# Minibinder design against an Stc1 domain-containing protein

The target was an Stc1 domain-containing protein from Agaricomycotina.

Target sequence: MAELSTSPTTSSSSIELNDALFCHHGREVCSDCQFDGREDNNLVFGFDPSPRDPLNVPDYSLNKEGKYNCKKHGSDTCNLCYNWKKQISKLNKEAKKSGRKDSGSNFF

Starting binder sequence: SAEYRRELREIRRRVREYLRRKFILYLERNGLLESMSDEEIDREFERKLREQMPDRAERLIRRLVRRLERRWARAQ

The predicted pose of the binder on its target:
């Protein structure tokens, strides 16, 4: 259906893993879903905008309570598997080193 | 509550500053930044935020508000 709604639950195509936003396939950037969560996740975790690569998402499973538990430790708030702040920091550094820039034509 | 209103003001400030930094990066990538004064940058940013992308700012605010409310619910 159209995504004109002000509801964030157009999220029939998105899920949250420990406060980070992903498509329902569990990817931060997904062309099949036409989804890119990097803006939201940079903001949520206190980073400036950056042309970083997408987060690496560990294997997870959906439990009976609707929570997404990491498979390694069985936690929906795992600070090892879902340490997004650490990953974003590393990915930002890598993007900066490579001189990467956004496409430049897209604003807002 | 006064605490909630204070947190909401901070969320709005964070979203606004984030979007302003995106706008400056856009200007830089398109070679426009060096031709604009700080005053012109601020004026153009305010215009675009108000007229072209109010829904984007509101979506980001709602996302941060949900996160705030989850933290407060846990503290209850």
């Amino acid at each position: 259906m159209a995504e004109l709604s002000t509801s964030p639950t157009t999220s029939s195509s998105s899920i949250e893993l420990n406060d980070a936003l992903f498509c329902h396939h569990g990817r931060e950037v997904c062309s099949d879903c036409q989804f890119d969560g990097r803006e939201d996740n940079n903001l949520v975790f206190g980073f400036d905008p950056s042309p970083r690569d997408p987060l690496n998402v560990p294997d997870y499973s959906l439990n009976k309570e609707g929570k997404y538990n990491c498979k390694k430790h069985g936690s929906d708030t795992c600070n090892l598997c879902y340490n997004w702040k650490k990953q974003i920091s590393k990915l930002n550094k890598e993007a900066k080193k490579s001189g990467r820039k956004d496409s430049g034509s897209n604003f807002f | 509550s006064a605490e909630y209103r204070r947190e909401l003001r901070e969320i709005r400030r964070r979203v606004r500053e984030y979007l302003r930094r995106k706008f400056i990066l856009y200007l830089e990538r398109n070679g426009l930044l060096e031709s604009m004064s700080d005053e012109e940058i601020d004026r153009e940013f305010e215009r675009k935020l108000r007229e072209q992308m109010p829904d984007r700012a509101e979506r980001l605010i709602r996302r941060l508000v949900r996160r705030l409310e989850r933290r407060w619910a846990r503290a209850q």

The structures and rankings here were all predicted by computation, not measured.

## Helix 2 and the target's acidic residues

The first candidate, R56H/E69R, ranked higher than the starting binder. On binder helix 2, R56 had formed a salt bridge with target E39, whereas histidine hydrogen-bonded to E39 and lay against both it and target F107. Position 69 had no lasting contact in either form. The histidine's mix of polar and ring contacts may have helped, though it was not tested alone. This candidate became the parent, the best design so far and the base for further mutations.

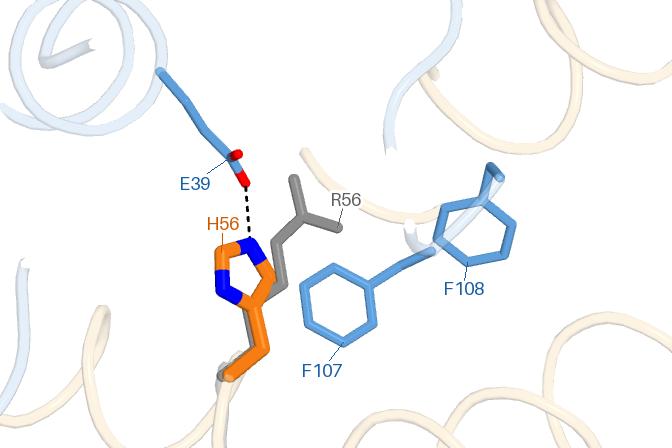
R56H near target E39, F107 and F108, with the old side chain gray, the new one orange and target residues blue. Each close-up shows one of several predicted models, with close polar atoms joined by dashes; the text counts only contacts that most of the models share.

R63W ranked lower. Tryptophan kept the arginine's packing against target E16, L21, D40 and V44, but traded a salt bridge to E16 and a hydrogen bond to the D19 backbone for a bond to the D40 backbone. This acidic patch probably suited a flexible, positive side chain better.

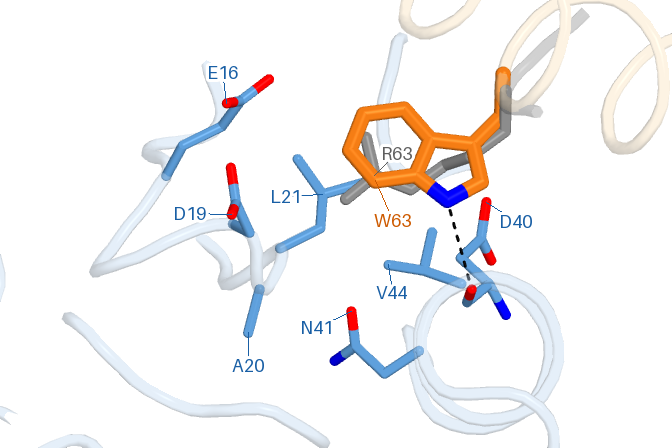
R63W among target E16, D19, L21, D40 and V44.

F23D/R59Y also fell below the parent. On helix 1, F23 had rested on target F108, and the aspartate touched F107 instead. Tyrosine at 59 gave up a salt bridge with target D40 and leaned on P8. Losing either the aromatic pairing or the charge pair could have been responsible.

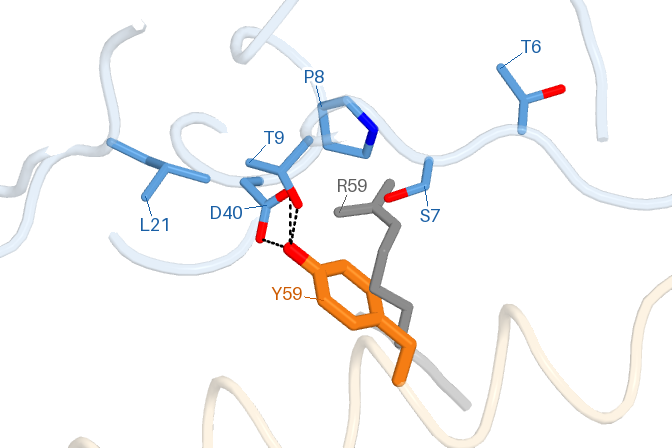
R59Y beside target T6, P8, L21 and D40.

## Helix 1 and the target's loops

L25M/R66F ranked about level with the parent and was not kept. Methionine covered target P49 as leucine had, a conservative hydrophobic exchange. Phenylalanine at 66 lost the salt bridge to target E16 and found no other partner, suggesting that this bridge mattered little.

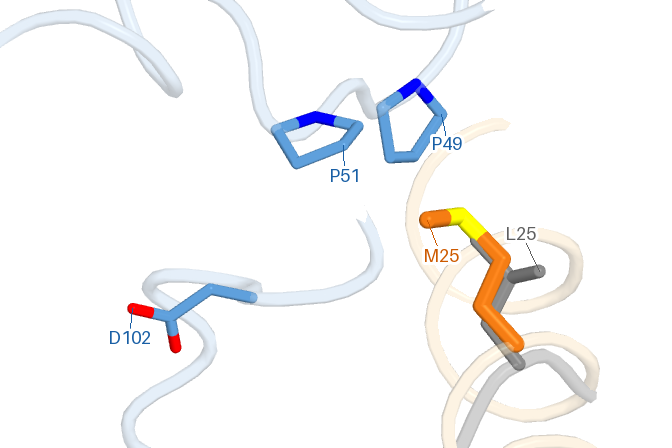
L25M near target P49, P51 and D102.

With K22D/F45L, the ranking dropped sharply. Binder K22 had formed a salt bridge with target E39, hydrogen-bonded to S105 and touched P49 and F108. Aspartate made contacts from S105 to F108 but put a negative charge near E39. The binder shifted, weakening helix 1's contact with target D48. Since leucine at 45 still met target F108, charge repulsion was the likelier cause.

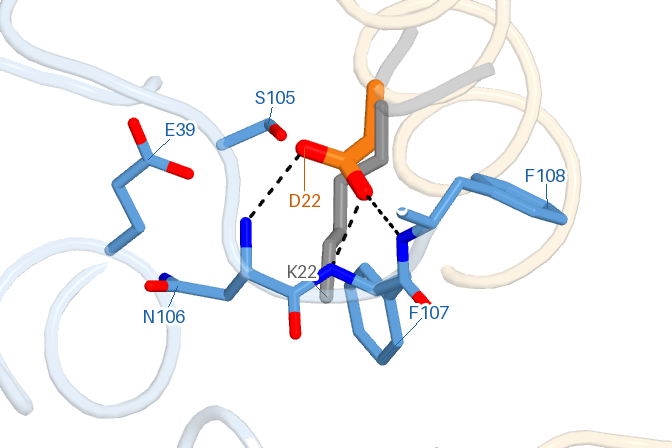
K22D near target E39 and S105 to F108, with the old binder laid onto the new pose.

## The patch around target L43 and V44

R14V/R67N ranked far lower. R14 had hydrogen-bonded to the backbone of target L43, while R67 had lain against D19 and V44 and formed a salt bridge with D19. The shorter replacements only grazed the target, and in the shifted pose binder Y18 left target N42, D48 and P49. Lost reach was a plausible cause at either position.

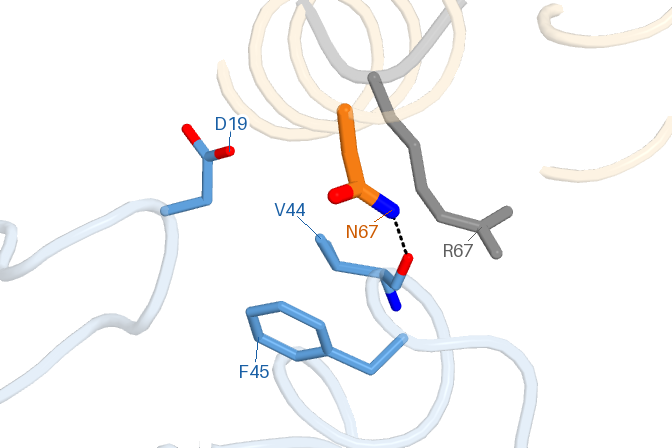
R67N near target D19, V44 and F45, with the old binder laid onto the new pose.

V15I, a single added methyl group on helix 1, ranked much lower too. Both side chains only brushed target L43. Elsewhere, binder R21 lost its packing on target P49 and binder R63 gained a hydrogen bond to target N41. These small changes did not explain so large a drop.

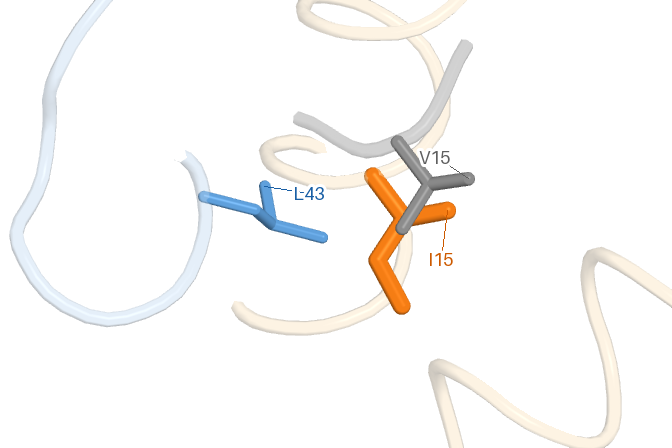
V15I beside target L43.

Y18R/L64R landed far below the parent. Binder Y18 had been nestled among target E39, N42, L43, D48 and P49, and binder L64 against L43 and V44. With the arginines, the binder could not be placed reliably, so the new contacts were unknown. Putting charges against this partly hydrophobic surface was probably costly.

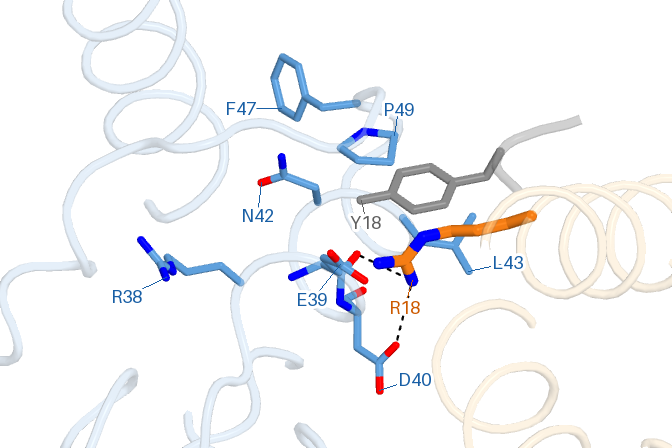
Y18R with target E39, N42, L43, F47 and P49.

Y18T/Y26W ranked lower. Of the tyrosine's partners, threonine at 18 reached only target L43, while tryptophan at 26 kept the contact with target F108. The pose moved, breaking the salt bridges from binder R21 to target D48 and from binder K22 to target E39, although K22 picked up D40. The ring at 18 may have been holding helix 1 in position.

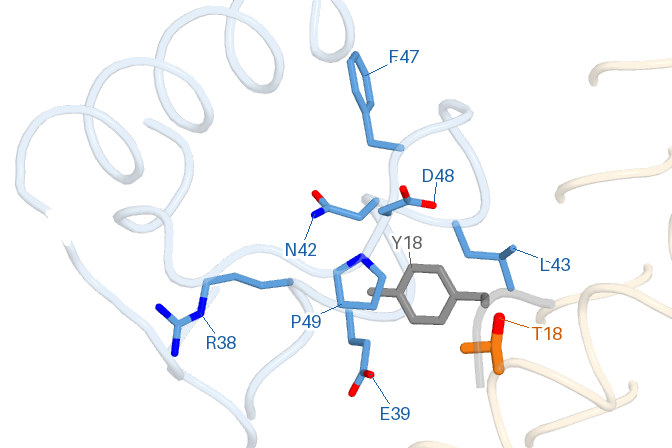
Y18T with target E39, N42, L43, D48 and P49.

## The target's aromatic tail and the neighboring surface

K48A left the ranking essentially unchanged, and the parent stayed. Alanine on helix 2 still touched target F108, so the lysine's length and charge seemed unnecessary there.

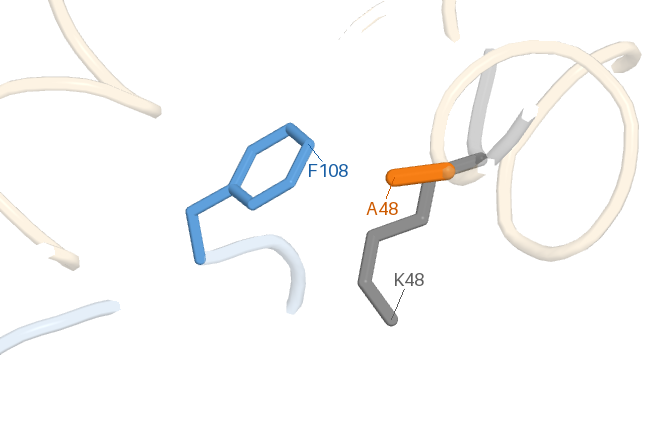
K48A beside target F108.

Y18F/L25P ranked far lower. The parent's Y18 had filled the site between target E39 and P49, with binder L25 also on P49, but the candidate gave no dependable pose to compare. Phenylalanine removes only a hydroxyl, whereas proline disrupts a helix's backbone hydrogen bonding, which made L25P the stronger suspect.

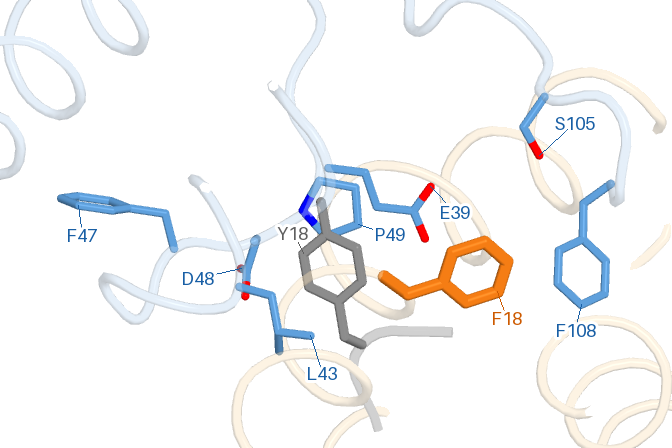
Y18F near target E39, L43, D48 and P49, with the variant laid onto the parent's pose.

H56Y/R62L came out lower than the parent. Tyrosine kept the histidine's hydrogen bond to target E39 and its contact with F107, and added a bond to D40, but no longer packed against E39. Neither residue at 62 engaged the target consistently. The contacts offered no clear explanation, and the extra hydrogen bond did not secure a higher rank.

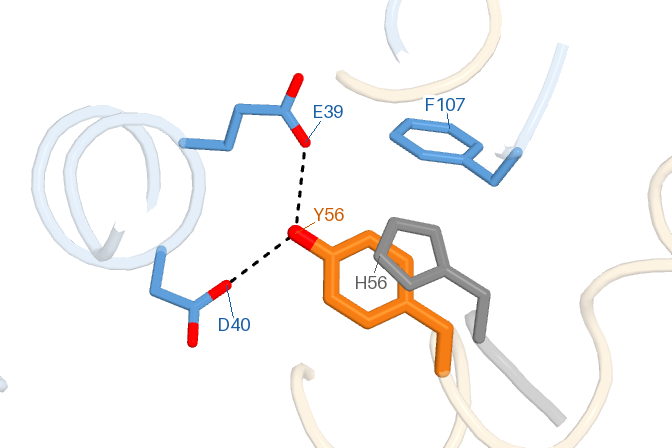
H56Y near target E39, D40 and F107.

## Helix 2 along target D19, L43 and V44

R67Y ranked higher and became the new parent. Tyrosine lay against target D19 and V44 as arginine had, without the salt bridge to D19. Binder V15 now packed against target L43 and binder R59 paired with target E39, while binder L60 and L64 lost contact with target D40 and V44, respectively. Together with the earlier asparagine candidate, this suggested that covering the surface mattered more at 67 than charge.

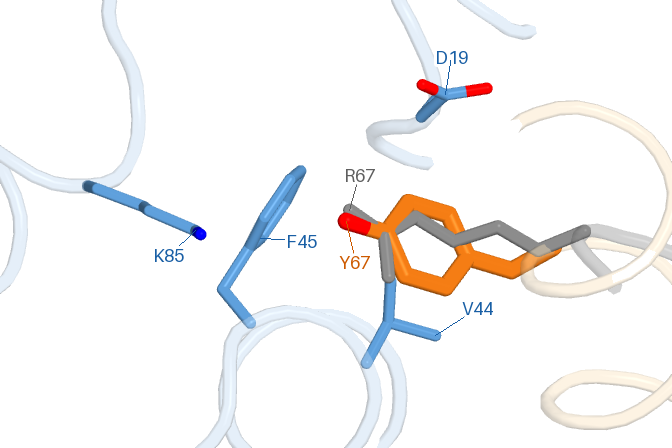
R67Y near target D19, V44, F45 and K85.

L19K/L60Y ranked far below this parent. L19 had scarcely reached target E39 and F108, whereas lysine met both and formed a salt bridge with E39. Tyrosine at 60 kept the leucine's contacts with target E39 and L43, adding a hydrogen bond to E39 and packing on D40. However, binder R21 lost its packing on target D48, and binder K22 and Y26 left target F108. The larger side chains may have displaced these neighbors.

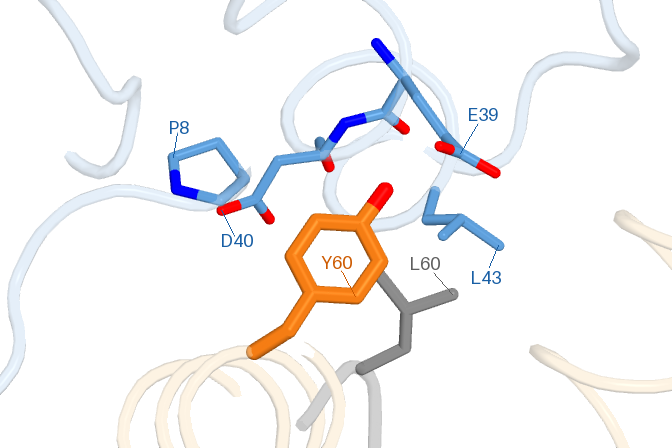
L60Y near target P8, E39, D40 and L43.

L60E alone also ranked far lower. Glutamate kept neither of the leucine's contacts with target E39 and L43. The binder shifted, and its H56 and R59 lost their polar links to E39. A negative charge was probably a poor match for hydrophobic L43 and the acidic E39 and D40 beside it.

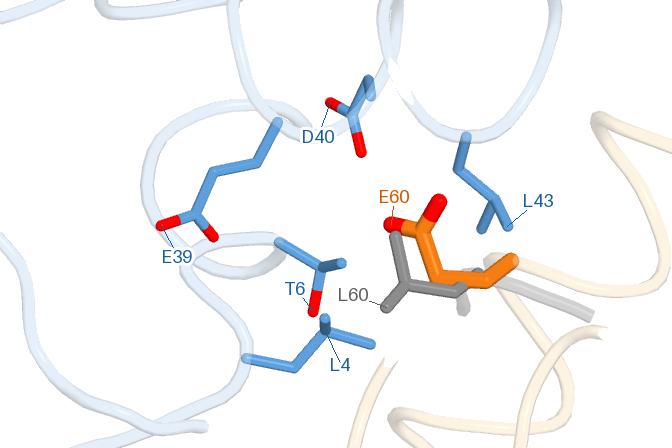
L60E near target T6, E39, D40 and L43.

## Helix 1 between target E39 and P49

Y18F on its own ranked higher and was carried forward. Phenylalanine touched the same target residues as tyrosine: E39, N42, L43, D48 and P49. The parent's tyrosine had made no hydrogen bond to the target, so shedding an unpaired hydroxyl may have helped, though the contacts showed no difference. The result also pointed to proline as the problem in Y18F/L25P.

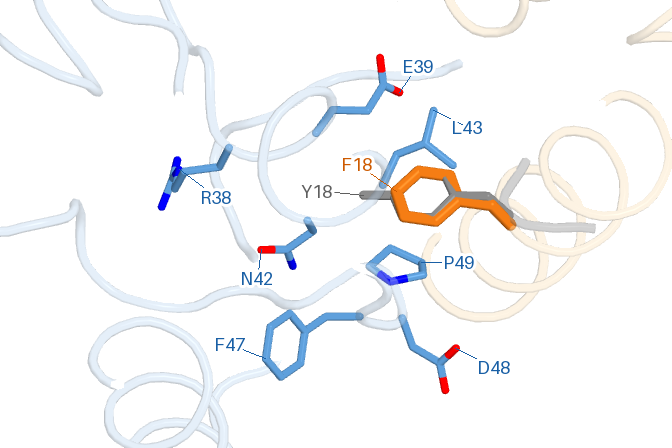
Y18F among target E39, N42, L43, D48 and P49.

K22E sent the ranking far lower. Lysine had paired with target E39, rested on P49 and hydrogen-bonded to S105, while with glutamate the binder's placement became uncertain. As with K22D, the likely cause was an acid facing E39, and this time no other mutation was involved.

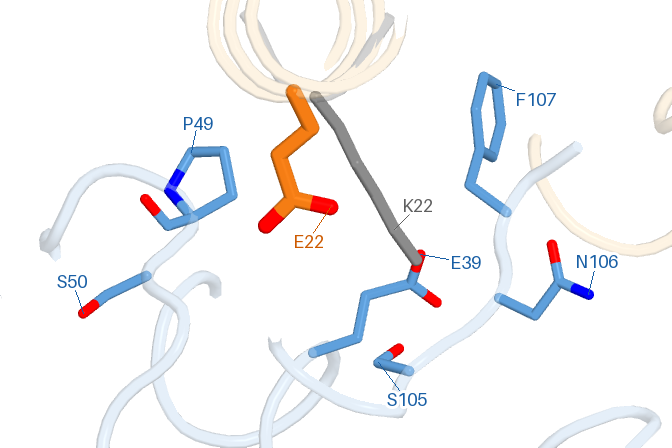
K22E near target E39, P49 and S105, with the variant laid onto the parent's pose.

F18Y/Q52E ranked about the same as the parent and was not adopted. The restored tyrosine met the same target residues as phenylalanine, and position 52 on helix 2 went from no stable contact to skimming target F107. Either Q52E offset the hydroxyl's return, or the preference for phenylalanine was modest.

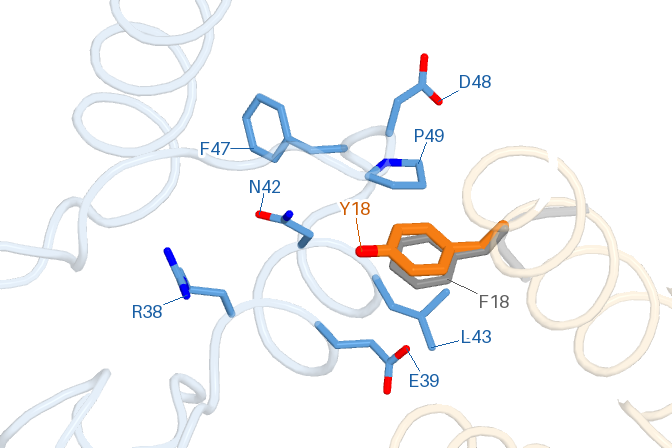
F18Y among target E39, N42, L43, D48 and P49.

## What the target wants from a binder

The best design carried Y18F/R56H/R67Y/E69R. It ranked far higher than the starting binder, and its interface was predicted with confidence.

Best binder sequence: SAEYRRELREIRRRVREFLRRKFILYLERNGLLESMSDEEIDREFERKLREQMPDHAERLIRRLVRYLRRRWARAQ

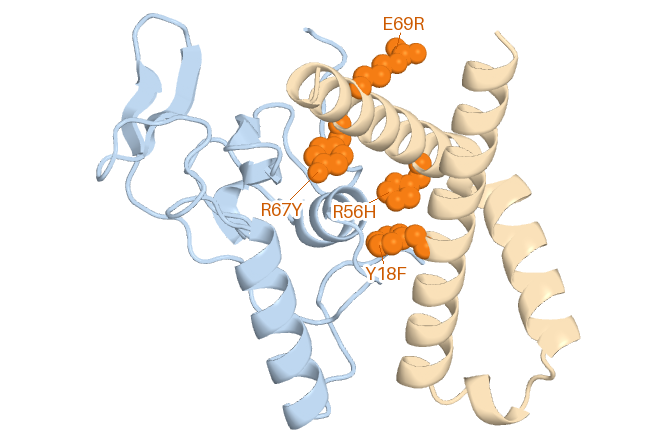
The whole final complex, with the target pale blue, the binder pale orange and side chains that differ from the start as orange spheres.

The predictions favored a hydrophobic center flanked by positive charges. At the center were an aromatic ring at binder 18, with phenylalanine tentatively ahead of tyrosine, and leucine at 60, both against target E39 and L43. Valine was preferred to isoleucine at 15, for unclear reasons. Tyrosine at 67 covered target D19 and V44 and outranked arginine. Histidine at 56 linked target E39 and F107, though it arrived together with E69R. Binder F23, Y26 and M53 met target F108, and binder L25 met target P49.

Among the charges, the clearest support was for lysine at binder 22, facing target E39, and arginine at 63, among target E16, D19 and D40. Binder R21 and R59 also formed salt bridges, but their roles were not isolated. Binder K48 and R66 appeared replaceable.

The predictions argued against acids at binder 22 or 60 and tryptophan at 63. Paired mutations also cautioned against proline within helix 1, a small or charged residue at 18, and short side chains at 67. Extra hydrogen bonds or salt bridges did not reliably raise the rank, particularly when existing packing was lost.